# Mutating a minibinder against a Sphingobacterium sensor histidine kinase

The binder covers one face of a β-sheet, together with its neighbouring loops, in a sensor histidine kinase from Sphingobacterium. This surface mixes exposed hydrophobic side chains with polar and charged ones.

Target sequence: MLDDSIQELRRVAHHMMPESLLRYGLKASLTDFCAAIPIADFHYFGNETRLSEKMEIMIYRCIHELVNNALKHAQPSHINVQLVQEENRISFTVQDDGIGFDQEQVTEGMGLQNVRQRVDAFQGKMNIYSSGQGTAVLVKMAIEQKLI

Starting binder, 73 residues: QRRRRRALIERIFRRYFEARGRRRMLEAALRAYRSGDLEEFVERQRHHRDRRDYNILLFFYFFARFLADDDDQ

Structure prediction before any mutation:
Amino acid sequence: MLDDSIQELRRVAHHMMPESLLRYGLKASLTDFCAAIPIADFHYFGNETRLSEKMEIMIYRCIHELVNNALKHAQPSHINVQLVQEENRISFTVQDDGIGFDQEQVTEGMGLQNVRQRVDAFQGKMNIYSSGQGTAVLVKMAIEQKLI
Amino acid sequence: QRRRRRALIERIFRRYFEARGRRRMLEAALRAYRSGDLEEFVERQRHHRDRRDYNILLFFYFFARFLADDDDQ
Repeated sequence: MLDDSIQELRRVAHHMMPESLLRYGLKASLTDFCAAIPIADFHYFGNETRLSEKMEIMIYRCIHELVNNALKHAQPSHINVQLVQEENRISFTVQDDGIGFDQEQVTEGMGLQNVRQRVDAFQGKMNIYSSGQGTAVLVKMAIEQKLI
Repeated sequence: QRRRRRALIERIFRRYFEARGRRRMLEAALRAYRSGDLEEFVERQRHHRDRRDYNILLFFYFFARFLADDDDQ
């Protein structure tokens, strides 16, 4: 079994806004983050146009929190992280194959509540699907455009 | 916009299933997606032998629906 303390230290270090996010954007920073987690894969699709700093920070923190939730609570054998950037919309998914939960009987934990609050602040949408097959959290939001 | 979104979703399906060597599943899923029958296709696969493939298929159905859902409230 991997030492949960080592994984917790890794997660805390990335919470400090890795230099790669500010310098190279979400694709590079999430590639690095997921590479540090043996059971996690990261897939990126779409264009690589830089988003606003606020939006990049928010998306990174959401994905970081969702991956932490999966590692902490789901006992997964695999975690998939996906980011899709369209021209006017960005979406991401964090999906695990671990222990799910019954959404009708379980109140959202503090981690999911934090993610929902951040998504809501950007007027995004968040869907959660959880079962004995695992959990998928899907988020989408408009890319803020500055028309000049 | 809808045409570009469908092409993007198809690229995503291909990435996941080709990497797993699941060409027959991919082609059947893509046919079902293009014809609007993906929900029925996924239901027929619920007893699929590879649980990882079914889980990917199920969540990609949710993803495709989620992403294609217009905000036409």

On binder helix 1, Leu8, Ile12 and Arg15 cover the target's Val84 and Phe45. On helix 4, Phe59, Phe62, Phe63 and Phe66 lie across the target's Gln95, Tyr129 and Leu138.

All structures and outcomes here are computed rather than measured, so real binding may differ. Each trial mutates the baseline, meaning the best binder so far.

## Trial 1

What happens with R11P+F66Y, which changes helices 1 and 4?

The pair is predicted to be strongly deleterious, leaving no reliable binding pose. In the baseline, binder Arg11 only grazes target Phe45, while binder Phe66 nestles against target Lys125, Asn127, Leu138, Val139 and Lys140. Proline may disrupt helix 1, or tyrosine's hydroxyl may fit poorly at position 66; the effects cannot be separated.

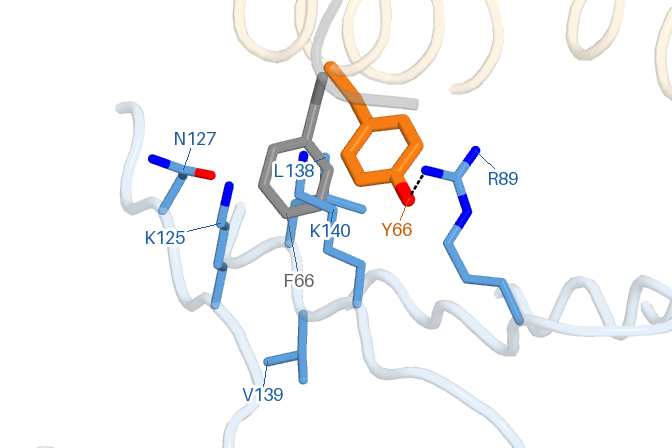
F66Y near target Lys125, Leu138 and Lys140, with the old side chain gray, the new one orange and target residues blue. Dashes in these pictures mark polar contacts in a single prediction; only those that persist from model to model count as bonds in the text.

## Trial 2

How does the design fare with Y16L in helix 1?

This mutation is predicted to be beneficial. Binder Tyr16 rests against target His43 and hydrogen-bonds to Asn80 and Gln82. Leucine gives up those bonds but still touches His43 and Gln82, suggesting that a compact hydrophobic side chain is enough here.

Elsewhere, binder Asn55 gains a hydrogen bond to the backbone of target Gln133, and binder Phe59 reaches target Gly134 and Thr135, although binder Ile12 and Leu67 lose some packing. Helix 4 may be seated better. Y16L is carried forward.

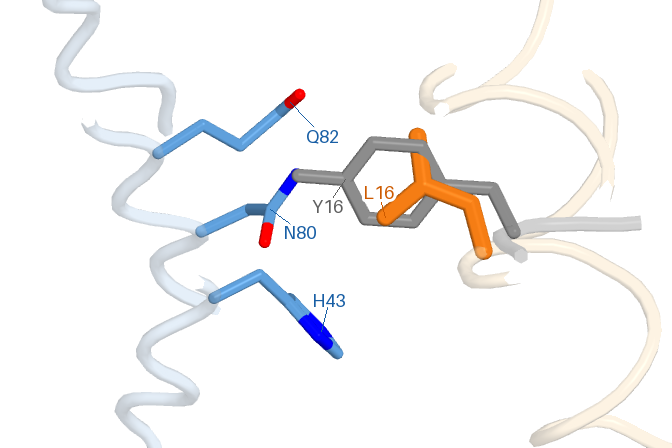
Y16L beside target His43, Asn80 and Gln82.

## Trial 3

What is the effect of L8A+R52L+F59M?

The combination is predicted to be strongly deleterious, and the binder can no longer be placed with confidence. Binder Leu8 ordinarily touches target Val84, Arg52 meets target His78, and Phe59 lies on target Gln95 and Gly134 through Ala136. Shortening the leucine or trading a flat ring for flexible methionine could loosen the packing, but no mutation is isolated.

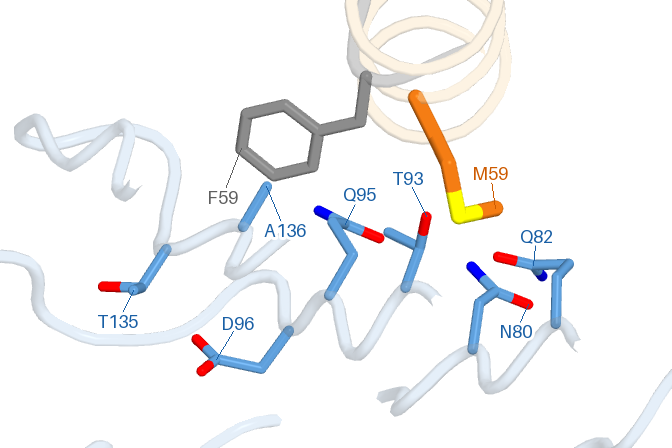
F59M with target residues including Gln95, Thr135 and Ala136.

## Trial 4

How does helix 4 respond to F59R+L67R+D69N?

These mutations are predicted to be strongly deleterious, with no dependable pose. In the baseline, binder Leu67 and Asp69 hydrogen-bond through their backbones to target Arg89 and Lys140, respectively. The new Arg67 could repel target Arg89, while Arg59 puts a charge where a nonpolar ring sat. Either might contribute.

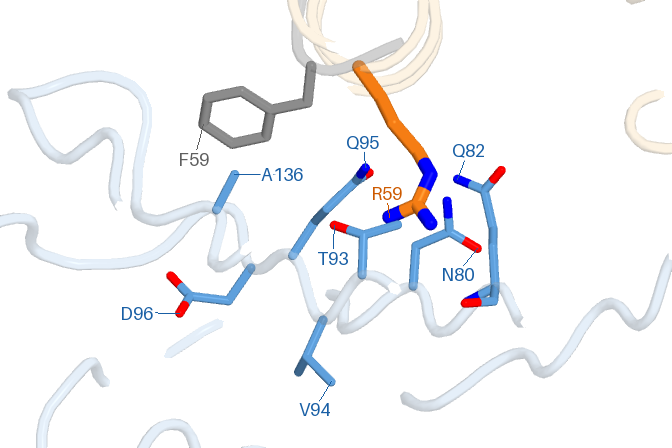
F59R, laid onto the earlier design's pose, near target Thr93, Gln95 and Ala136.

## Trial 5

What follows from R4K+F59Y?

A strongly deleterious effect is predicted. Binder position 4 makes no lasting target contact as arginine or lysine. Binder Tyr59 keeps packing against target Gln95, Gly134 and Ala136, exchanges Thr135 for Tyr129, and hydrogen-bonds to Ser131 and the Gly134 backbone. Binder Asp69 also gains a salt bridge with target Lys125. These apparent gains do not explain the result.

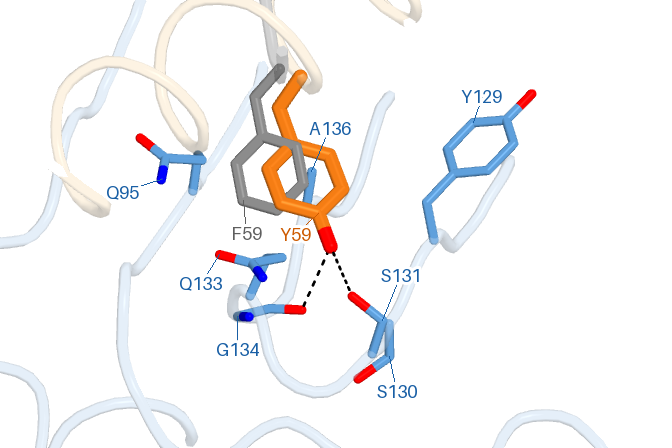
F59Y among target Gln95, Tyr129, Ser131 and Gly134.

## Trial 6

Where does R15A+F66Y leave the design?

Together they are predicted to be strongly deleterious, and no convincing complex emerges. Alanine removes the long side chain that binder Arg15 lays against target His43 and Phe45. F66Y is shared with trial 1, which casts suspicion on the added hydroxyl, although neither trial tests it alone.

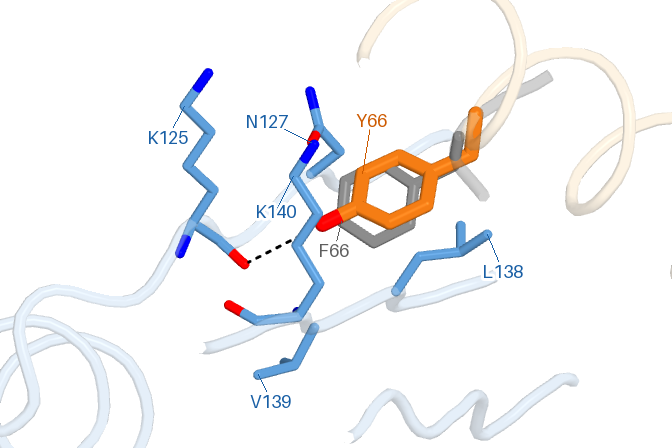
F66Y beside target Lys125, Asn127, Leu138, Val139 and Lys140.

## Trial 7

What does F59Y do by itself?

Alone, it is predicted to be strongly deleterious, so trial 5 needs no contribution from R4K. Binder Tyr59 again trades target Thr135 for Tyr129 and hydrogen-bonds to the Gly134 backbone. The only chemical difference is a hydroxyl, which may displace the ring or cost more to remove from water than its hydrogen bond repays.

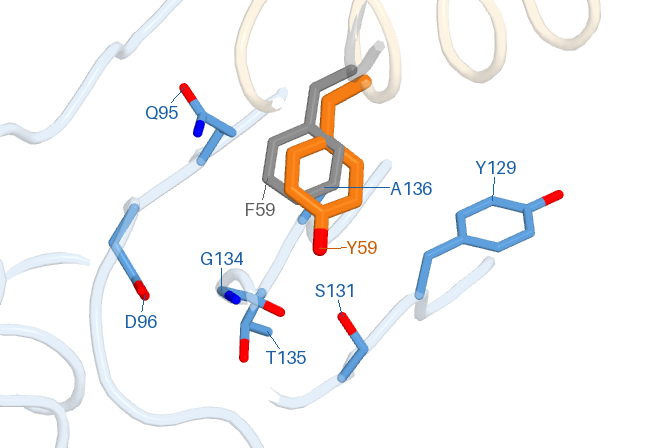
F59Y with target Gln95, Tyr129, Gly134 and Thr135.

## Trial 8

What comes of F59H+F62N+F66D, all in helix 4?

This set is predicted to be strongly deleterious, leaving the pose uncertain. Binder Phe62 normally leans on target Tyr129, between the patches covered by binder Phe59 and Phe66. Making all three polar probably dismantles the helix's hydrophobic face, even though aspartate might seem a good partner for target Lys125 and Lys140.

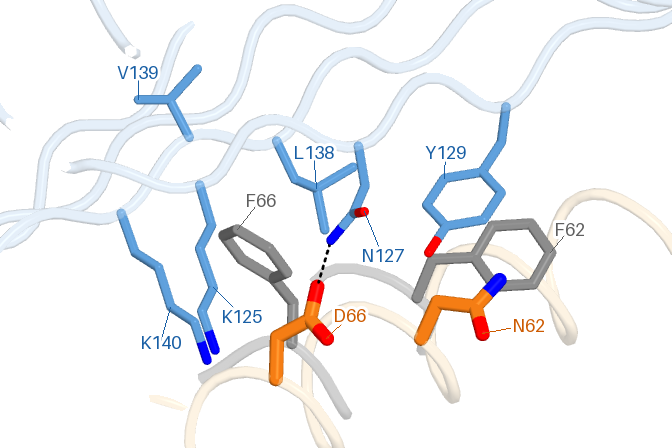
F66D and F62N near target Lys125, Tyr129, Leu138 and Lys140.

## Trial 9

How does R3A, near the start of helix 1, affect the design?

It is predicted to be strongly deleterious, with no trustworthy placement of the binder. Binder Arg3 has no persistent contact with the target, so the contacts offer no explanation. An effect on the binder's own structure is possible.

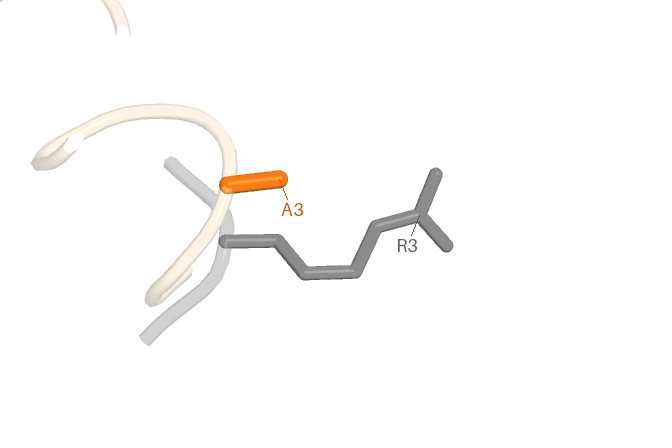
R3A, with no target residue close enough to be drawn.

## Trial 10

What about R4K+F13L, both in helix 1?

The pair is predicted to be strongly beneficial. Neither position engages the target consistently, before or after, so direct contacts do not account for the gain. Binder Leu13 might improve packing within the binder, but Lys4 could also contribute. Both mutations join Y16L in the baseline.

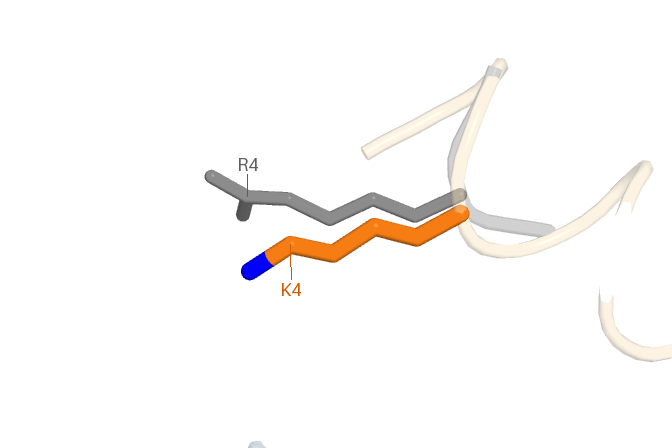
R4K, with no target residue near enough to appear.

## Trial 11

What results from S35A+I56Q+F59Y, spanning helices 2 and 4?

The prediction is strongly deleterious. Binder position 35 stays out of the interface, and Gln56 only brushes target His78 and Gln95. Binder Tyr59 hydrogen-bonds to the backbone of target Gly134 but loses phenylalanine's packing on Gly134 and Thr135. Trial 7 makes F59Y the likeliest cause, without clearing the others.

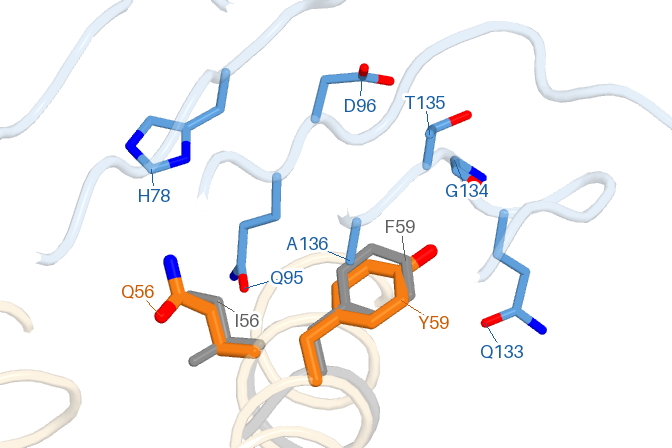
F59Y and I56Q near target His78, Gln95, Gly134 and Ala136.

## Trial 12

How does L67Y in helix 4 compare with the baseline?

Tyrosine here is predicted to be strongly deleterious. Binder Leu67 contributes a backbone hydrogen bond to target Arg89. Tyr67 keeps it, packs against target Val84, Glu86, Arg89 and Ser91, and hydrogen-bonds to Glu86.

However, binder Arg11, Arg52 and Phe63 lose their respective contacts with target Phe45, Ser77 and Ser91. The larger ring may gain its local contacts by shifting the rest of the binder.

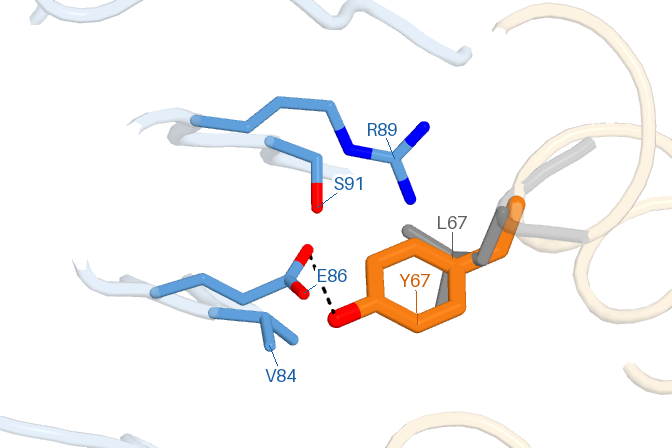
L67Y among target Val84, Glu86, Arg89 and Ser91.

## Trial 13

What is the outcome of R15Q+R52Y+D71A?

The three together are predicted to be strongly deleterious. Binder Gln15 preserves packing against target His43 and Phe45. Binder Tyr52 hydrogen-bonds to target His78 instead of Ser77 and also reaches Asp97. Binder Ala71 forfeits aspartate's salt bridges with target Lys125 and Lys140, and binder Arg65 loses its hydrogen bond to target Tyr129. These losses may outweigh the gains, which include a salt bridge from binder Asp70 to target Arg89.

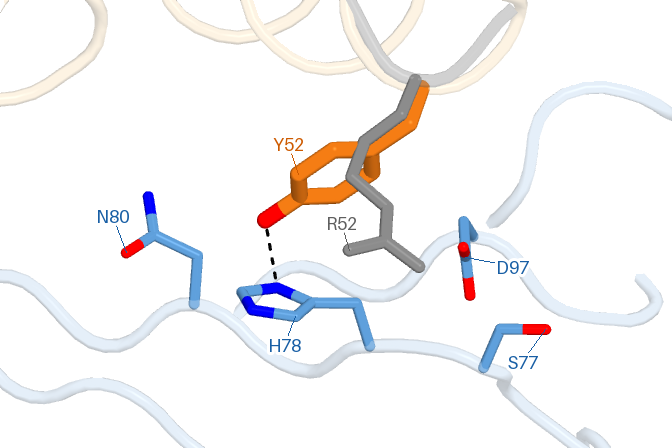
R52Y beside target Ser77, His78, Asn80 and Asp97.

## Trial 14

How does the binder respond to R5H+R52M+L58G?

The change is predicted to be strongly deleterious, and its pose is unresolved. In the baseline, binder Arg5 pairs with target Glu86, Arg52 hydrogen-bonds to target Ser77, and Leu58 touches target Gln133. All are put at risk, and flexible glycine could also destabilize helix 4.

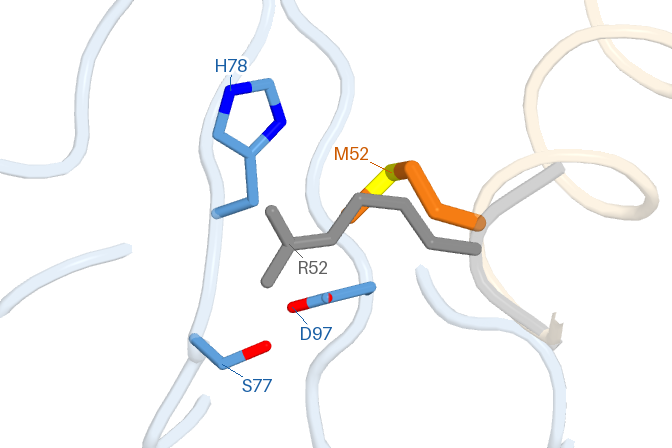
R52M, laid onto the earlier design's pose, near target Ser77, His78 and Asp97.

## Trial 15

What does R11L+R52L+D69E do?

This combination is predicted to be beneficial. Binder Leu11 keeps arginine's contact with target Phe45, offering the ring a wholly nonpolar partner. Binder Leu52 gives up the hydrogen bond to target Ser77 but packs against His78 and Asp97.

Binder Asp69 only skims target Arg89 and Lys140, whereas the longer Glu69 forms salt bridges with target Lys125 and Lys140. Binder Asp70 also gains salt bridges with target Arg89 and Lys140. Better charge pairing and packing are both plausible reasons, though no mutation can be credited alone. All three are carried forward.

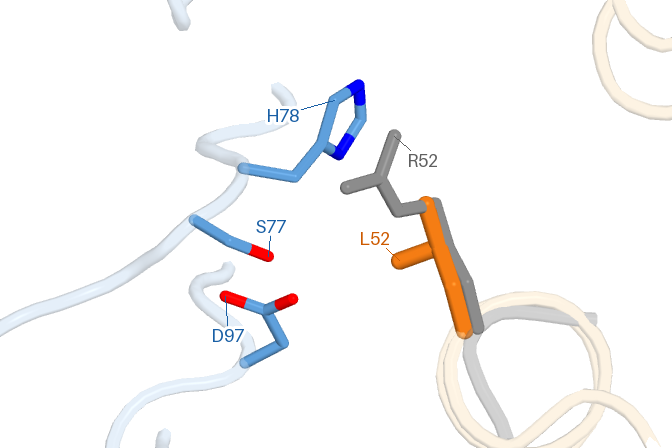
R52L beside target Ser77, His78 and Asp97.

## Trial 16

What happens when helix 1 receives I12G?

A strongly deleterious outcome is predicted. Binder Ile12 rests on target Phe45, which glycine scarcely reaches. Lost hydrophobic packing and glycine's weak preference for helices probably both matter, and a renewed contact between binder Leu16 and target His43 does not compensate.

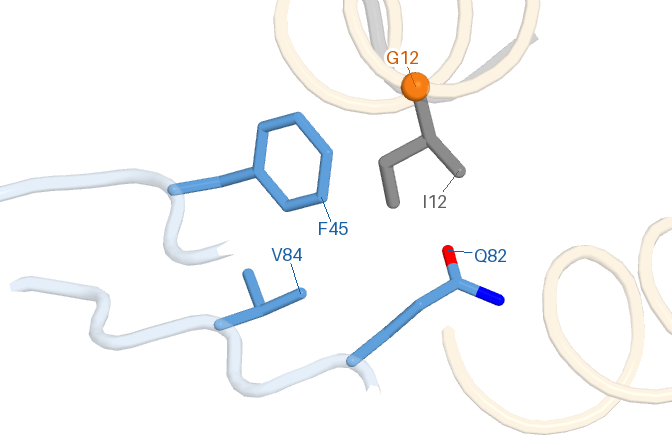
I12G near target Phe45, Gln82 and Val84.

## Trial 17

How does R5I+E69G compare with the baseline?

The pair is predicted to be roughly neutral, and the baseline is retained. Binder Ile5 loses arginine's salt bridge with target Glu86, but also removes a positive charge near target Arg89. The salt bridges from binder positions 69 and 70 disappear too. Relief from repulsion may offset these losses, or the bridges may contribute little, which cautions against crediting trial 15 to Glu69.

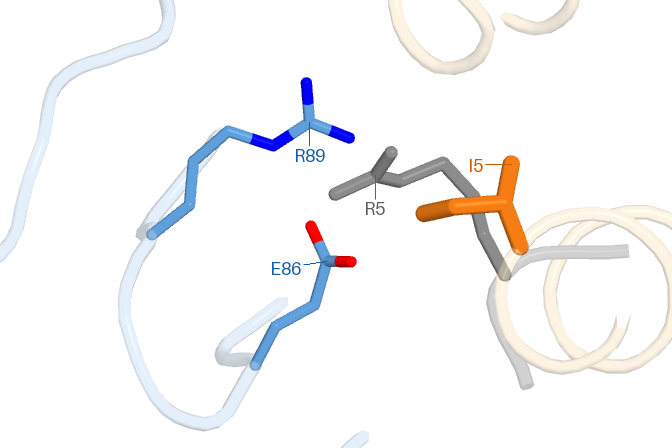
R5I beside target Glu86 and Arg89.

## The resulting design and the target's preferences

The best design comes from trial 15 and carries R4K+R11L+F13L+Y16L+R52L+D69E. Relative to the start, these mutations are predicted to be strongly beneficial, and the interface is modelled with confidence.

Final sequence: QRRKRRALIELILRRLFEARGRRRMLEAALRAYRSGDLEEFVERQRHHRDRLDYNILLFFYFFARFLAEDDDQ

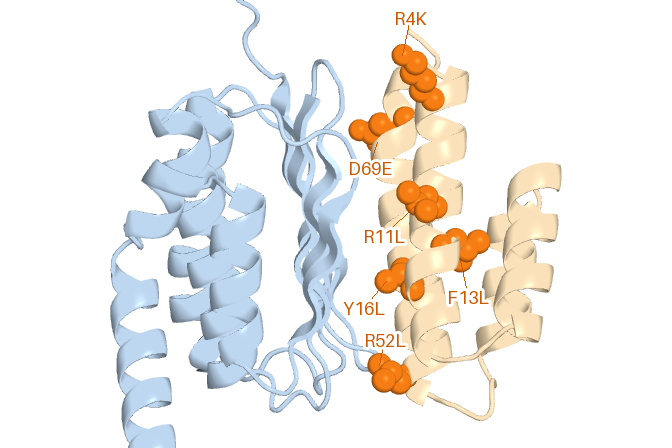
The whole final complex, with the target pale blue, the binder pale orange and side chains that differ from the start as orange spheres.

The predictions favor a row of phenylalanines along binder helix 4: Phe59 against target Gln95 and Gly134 through Ala136, Phe62 against target Tyr129, Phe63 over target Val84, Thr93 and Leu138, and Phe66 beside target Leu138 and Lys140. The evidence is clearest at position 59, where even tyrosine is disfavored. Positions 62 and 66 change only alongside other mutations, and position 63 is untested.

On binder helix 1, they favor aliphatic side chains, especially Ile12 against target Phe45 and Leu16 against target Gln82, with binder Leu8 and Leu11 extending that surface. Toward the edges, binder Leu52 fits beside target His78, and binder Glu69 and Asp70 complement target Arg89, Lys125 and Lys140, though those salt bridges may be dispensable. Away from the contacts, the predictions favor keeping binder Arg3 and the combination of Lys4 with Leu13.

They argue against making the aromatic face polar, enlarging binder Leu67 to tyrosine, or placing glycine or possibly proline within the packed stretches of helix. On this surface, preserving hydrophobic fit is predicted to matter more than adding hydrogen bonds.